Target, a DUF3263 domain-containing protein from Williamsia: MTPRIAPADHARLLEFAERWYPFGGGSAEDIFVEFGLTVDAYFERLSDALDADVGGLSPEVHEALQRICNQRLHSA

Starting binder, a 118-residue nanobody (VHH): QVQLQESGGGLVQPGGSLRLSCAASGFTFGDYTMSWVRQAPGEGREWVSSIWAGTDDTYYADSVKGRFTIARDNVKNTLYLLMDSLKSDDTAVYYCARPSGPPKRVSWGQGTQVTVSS

Folding the sequences together gives this model.
């Protein structure tokens, strides 16, 4: 049975996050144009993708992205 | 310098079809994700579709899935939006956009008007 979990969606979120994390995780405009998401929706989904990621990111990048998610979701 | 110019908009009856084009210059076209975004009068912007850099995987808003197709021609540096089964709710100015790699900003075209008469 092929899983209906959307790993391509997580991969897309993580790829964007890896490009943007040194710059604060991406602006609302960048996120909207690439994903069609609000800032809150993107970072909620990114947090879920980070929780599901098992060894795909370095510990340093994973930790930085967790901090960014916390910051961006609190600023809402 | 990045330039994006949309064309192909017009007046069409419900159920009709249009093909929008976006001519791109000033960058290596195939290296970038490209998107369509629309804005109806008095409304905010609505993301329509994206085509992913490298893989050309395509993504669509639920409101247009099954009716619209995004495509690109890397030889002609042109992005397309093929719109079928058009509805009055599709009436908007349609913009192509190049999402940026950091630290660059999103580049926008000037837009092309699509009007679906009801």

The site centers on the target's helical stretch from E29 to F35. Binder framework residues V37, R45 and W47 gather around target F32, while binder S35, P99, V106 and W108 surround target V33. CDR2 reaches target R12 and E15, and P102 of CDR3 rests on target R19, W20 and F23. Numbering is sequential along each chain and follows no antibody scheme. All structures and outcomes are computed rather than measured, so every effect on binding is a prediction.

The first mutant is V106Y in CDR3, where valine lies against target E29, D30 and V33. Flag on V106Y: a large predicted affinity loss. No reliable bound arrangement emerges, possibly because the ring is too bulky for the space that valine fills. The starting binder remains the running best.

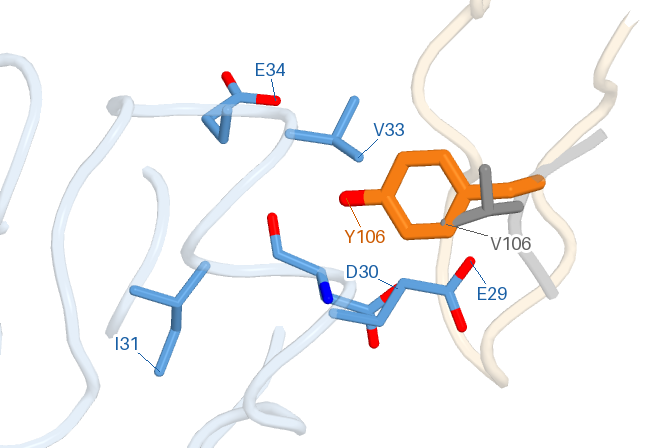
V106Y beside target E29, D30, V33 and E34, with the old side chain in gray, the new one in orange and target residues in blue. Dashes in these pictures mark polar contacts in a single prediction; some don't hold up in repeat predictions, and the text doesn't count them.

P99V+K104Q changes two CDR3 residues: P99 sits on target V33 and E34, and K104 grazes target W20. The entry for this mutant reads essentially no predicted change from the running best. Valine covers the same residues as proline, and glutamine stays at the edge of W20. A compact nonpolar side chain may be enough at 99. Neither substitution is kept.

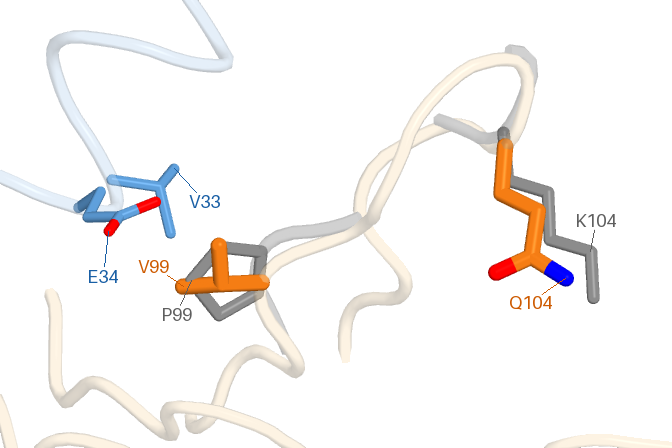
P99V+K104Q, with target V33 and E34.

In Y59L+A97K, the CDR2 tyrosine being replaced rests on target R12, and the CDR3 alanine just reaches target V33. The modelled interface is likely far worse than that of the running best. The binder cannot be placed with confidence. A long, charged lysine may fit poorly beside V33, but the two effects are not separated.

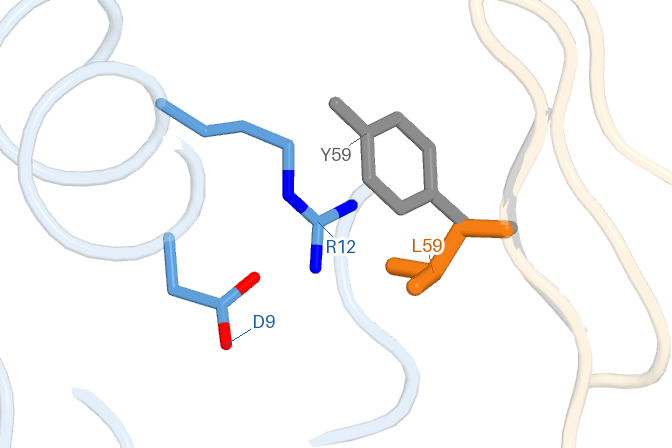
Y59L laid onto the earlier design's pose, near target D9 and R12.

W52F alters a CDR2 ring that contacts target R12 and E15. The W52F variant is predicted to gain affinity and becomes the running best. Phenylalanine keeps R12 and trades E15 for target E34 and F35. Binder D57 also forms a salt bridge with R12, while binder Y59 leaves that arginine. The smaller ring seems to settle closer to the central helix and let the charges pair.

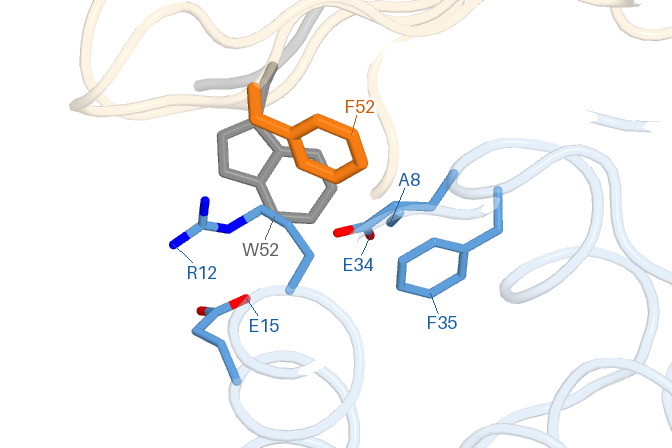
W52F among target R12, E15, E34 and F35.

Next is Y59Q+V106G. Binder Y59 now lies on target P7 and A8, and V106 on target E29 and V33. Placed in the running best, the pair shifts predicted binding unfavorably. Glutamine only brushes target D9, and glycine holds no lasting contact. The lost packing probably outweighs a hydrogen bond gained between binder W108 and target E29.

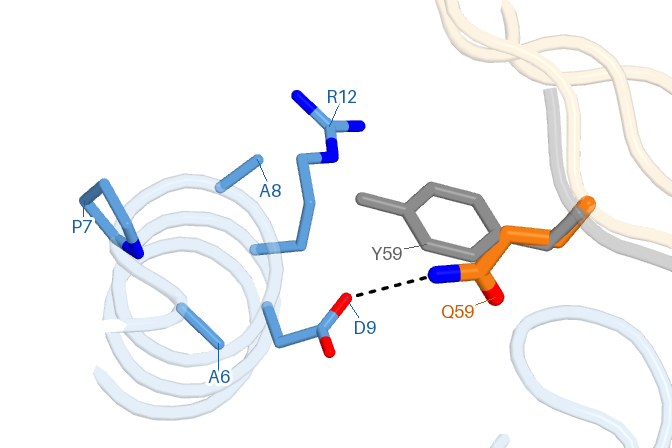
Y59Q near target P7, A8, D9 and R12.

S35T adds a methyl group to a CDR1 serine that touches target V33 and hydrogen-bonds to its backbone. Relative to the running best, S35T is expected to make a far poorer binder. The complex has no dependable geometry. Such a response to one methyl suggests a close fit with little room for branching next to the binder's backbone.

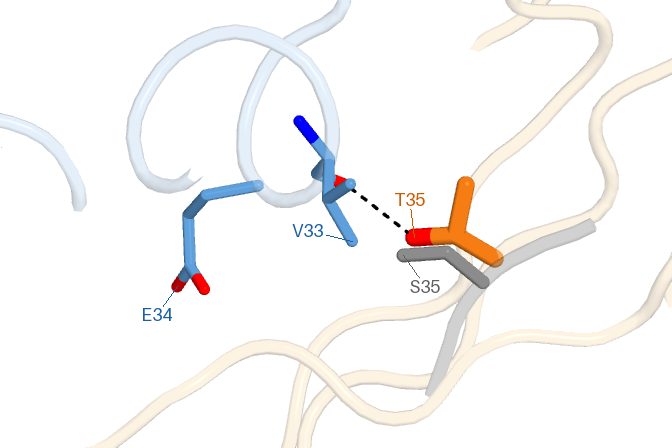
S35T beside target V33 and E34.

S50D+D57F lies in CDR2. S50 hydrogen-bonds to the backbone of target E34, and D57 pairs with target R12 while sitting near the like-charged target D9. Flag on S50D+D57F: a steep predicted drop in affinity. There is no trustworthy pose to inspect. Removing the salt bridge could be costly, as could putting a carboxylate against the target backbone.

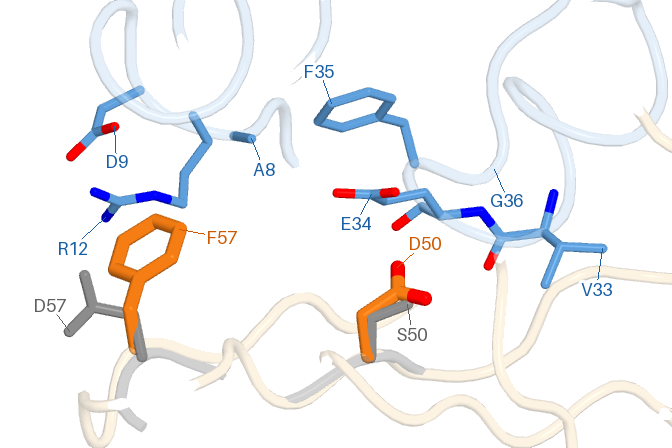
S50D+D57F laid onto the earlier design's pose, with target D9, R12, V33, E34 and F35.

S100R replaces a CDR3 serine in light contact with target R19 and W20. The entry here is a predicted regression from the running best. Arginine merely skims W20, although binder S50 gains a hydrogen bond to the backbone of target V33. These contacts do not explain the loss.

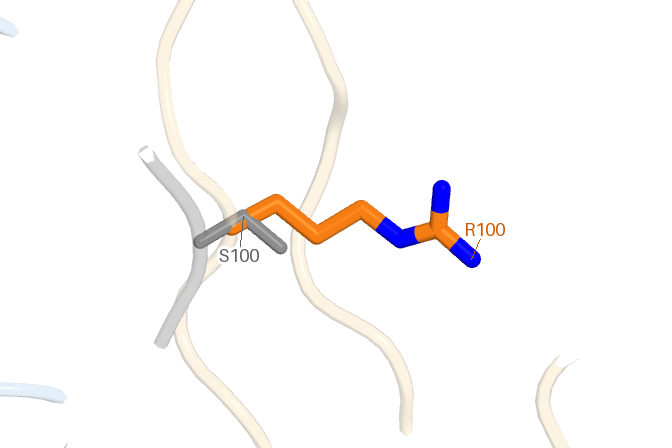
S100R, with no target residue close enough to be drawn.

T33V+K104S combines a CDR1 position that leans on target E34 with the CDR3 lysine at the edge of target W20. The modelled interface is likely better than that of the running best, and both substitutions are carried forward. Each new side chain keeps its predecessor's contact, and binder S50 adds a hydrogen bond to the backbone of target V33. That bond also appears with S100R, so it is a weak explanation, and the source of the gain stays unclear.

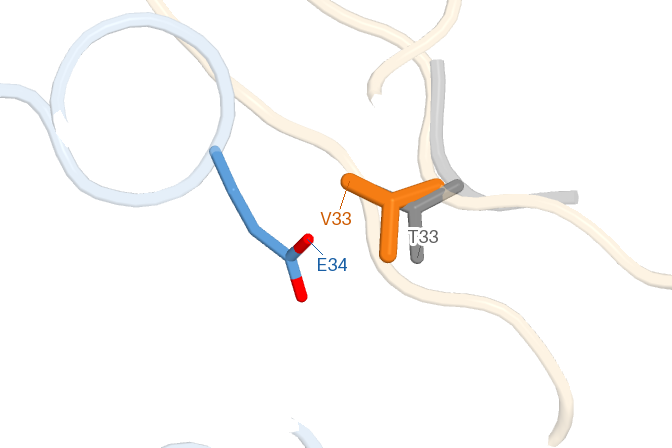
Binder T33V beside target E34.

S35N+F52R changes the serine bonded to the backbone of target V33 and the ring lying on target R12, E34 and F35. This variant is predicted to keep roughly the same affinity and is not adopted. Asparagine touches V33 without the hydrogen bond, and arginine hardly reaches target R12 and E15. Binder R45, D57 and Y59 lose polar links to target E29, R12 and D9, respectively. In possible compensation, binder S100 gains contact with target W20 and a backbone hydrogen bond to target D30.

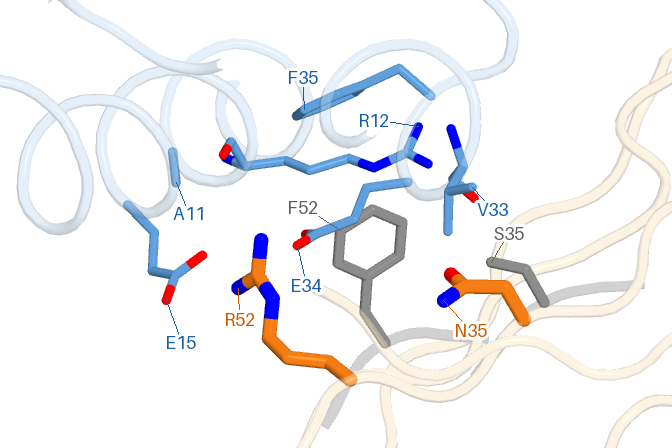
S35N+F52R, with target R12, E15, V33, E34 and F35.

F52E puts an acid in place of the same ring on target R12, E34 and F35. In the running best, it moves computed binding in an unfavorable direction. Glutamate forms a salt bridge with R12 but sits near the negative E34 and gives up F35. The binder also loses the D57 bridge to R12, along with hydrogen bonds from S50 to target V33 and Y59 to target D9. The new charge pair apparently just replaces an existing one, at the cost of packing.

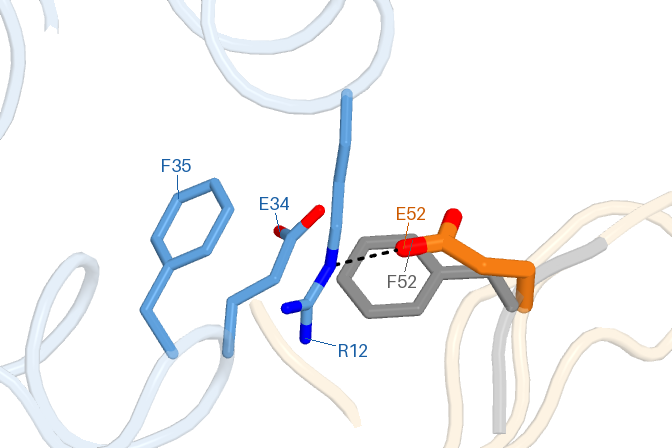
F52E among target R12, E34 and F35.

R105Y changes a CDR3 arginine with no persistent target contact at this stage. Relative to the running best, it makes a much poorer binder in the prediction. No credible docking results, and the old contacts offer no reason why. The arginine might support the loop's shape or complement the acidic target surface nearby.

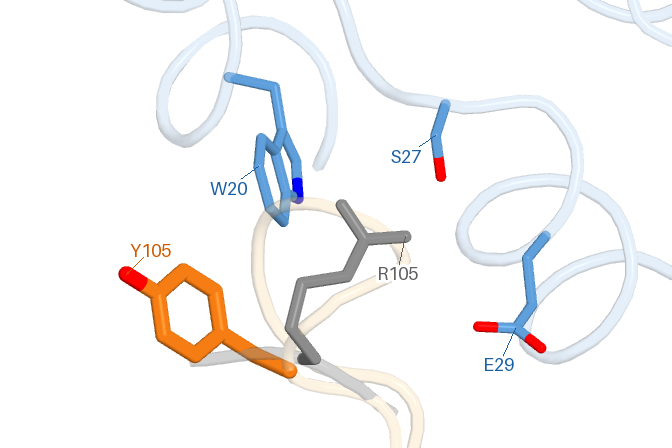
R105Y laid onto the earlier design's pose, near target W20, S27 and E29.

F52D brings aspartate to the CDR2 position that covers target R12, E34 and F35. Flag on F52D: a large computed loss of affinity. Aspartate makes no stable contact, and the links from binder D57 to target R12 and binder Y59 to target D9 disappear. It seems too short to replace the ring's packing or to pair with R12 as glutamate does.

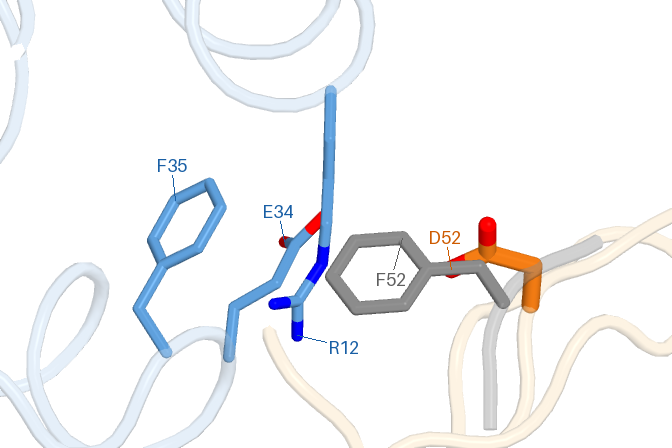
F52D, with target R12, E34 and F35.

S35I+P99Y alters two residues that contact target V33. S35 also bonds to its backbone, and P99 extends onto target E34. The entry is a severe predicted regression from the running best, with the binder's placement left uncertain. Isoleucine branches as threonine does, and tyrosine is much larger than proline or valine, so either could crowd the helix.

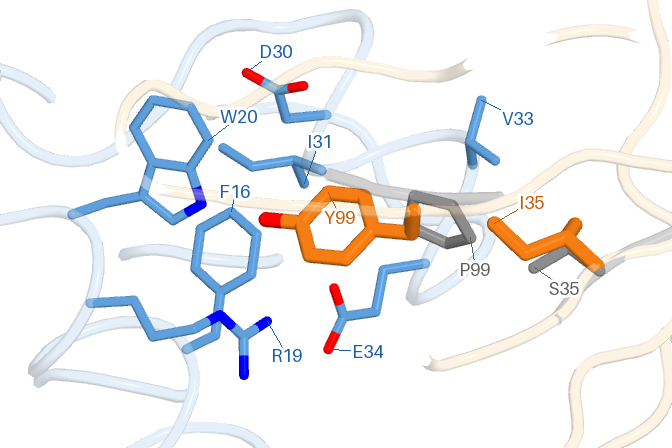
S35I+P99Y laid onto the earlier design's pose, with target R19, W20, D30, V33 and E34.

For Y59I+S100G, the CDR2 tyrosine currently contacts target D9 and R12 and hydrogen-bonds to D9, while the CDR3 serine hydrogen-bonds to target D30. The modelled interface likely improves on the running best, and both substitutions are kept. Isoleucine lies against target F35, and glycine bonds to D30 through its backbone. Binder W47 gains contact with target V33, and binder P103 with target F23. Added nonpolar packing and a more adaptable loop are both plausible contributors.

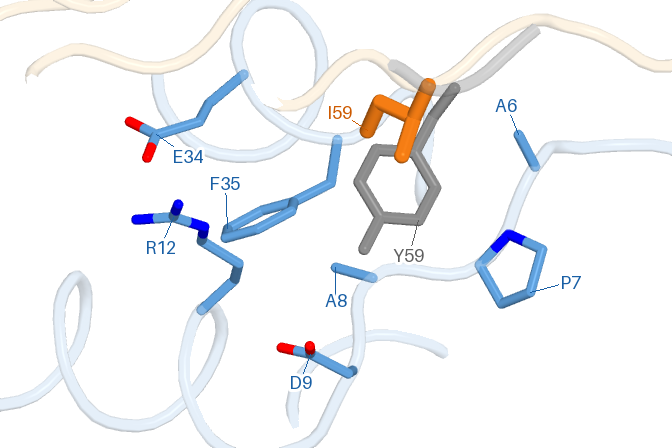
Y59I near target D9, R12, E34 and F35.

S35G removes the CDR1 side chain that touches target V33 and bonds to its backbone. The S35G variant is predicted to lose much of its affinity. No convincing complex forms. Glycine probably leaves a gap and an unpartnered backbone group, and it may also loosen the binder's strand.

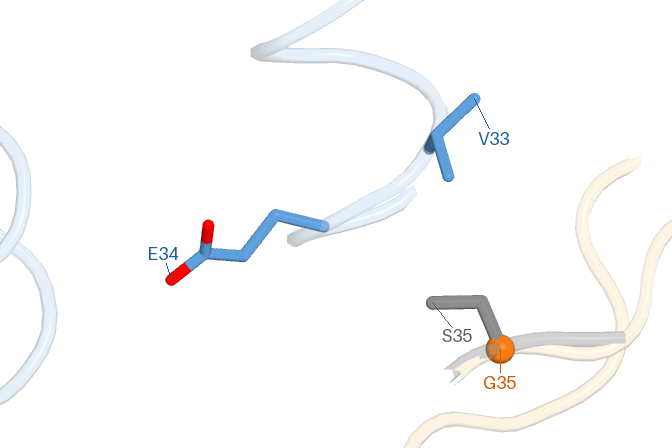
S35G laid onto the earlier design's pose, beside target V33 and E34.

V106R puts a positive charge where the CDR3 valine meets target E29, D30 and V33. Placed in the running best, it shifts predicted binding unfavorably. Arginine still contacts E29 and V33 and forms salt bridges with both acids. However, binder G100 loses its bond to D30, and binder W47 and P103 lose their packing on target V33 and F23. Accommodating the long side chain appears to cost more than the charge pairs return.

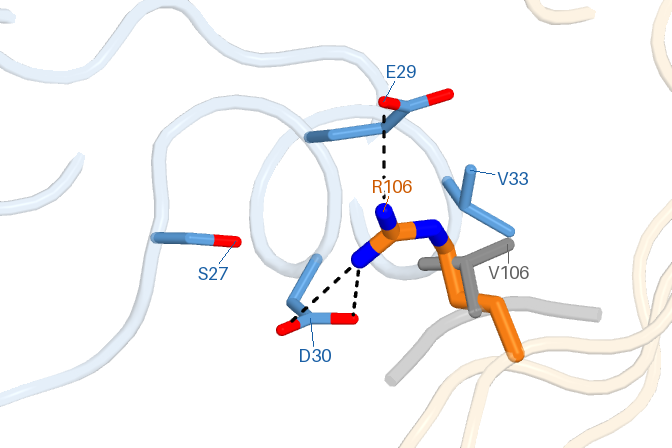
V106R among target S27, E29, D30 and V33.

The overall best carries T33V+W52F+Y59I+S100G+K104S. It is predicted to bind far better than the start, with moderate confidence in the modelled interface.

Its sequence: QVQLQESGGGLVQPGGSLRLSCAASGFTFGDYVMSWVRQAPGEGREWVSSIFAGTDDTIYADSVKGRFTIARDNVKNTLYLLMDSLKSDDTAVYYCARPGGPPSRVSWGQGTQVTVSS

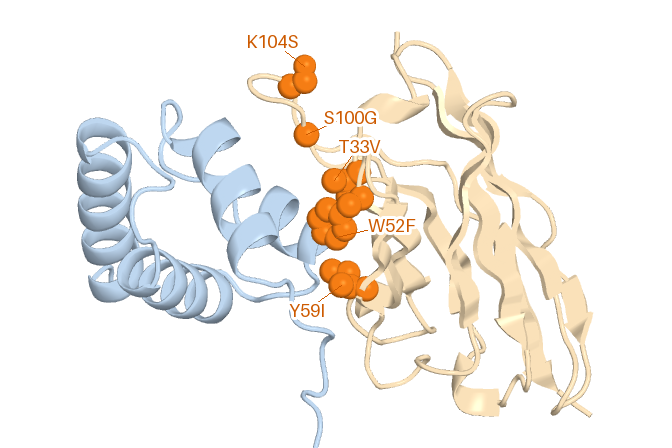
The whole final complex, with the target in pale blue, the binder in pale orange and side chains that differ from the start as orange spheres.

The predictions favor a close fit around target F32 to F35. Binder V37, R45, W47 and W108 supply framework packing, and serines at 35 and 50 hydrogen-bond to the target backbone. At 35, threonine and glycine each fare very badly, while asparagine is tolerated in the company of F52R. Compact nonpolar residues suit the positions over target V33: proline or valine at 99, and valine at 106.

In CDR2, the favored arrangement is phenylalanine at 52 against target R12, E34 and F35, with aspartate at 57 paired to R12. In CDR3, P102 and P103 cover the patch around target F23. R105 is worth retaining, and in the final model it meets target W20 and D30. Binder I59 with G100, and binder V33 with S104, are supported only as pairs.

The predictions argue against acids at 52, tyrosine at 105, arginine at 100 and large side chains at 106. Although the site is rich in charged residues, a new salt bridge is not expected to help when it displaces existing packing and hydrogen bonds.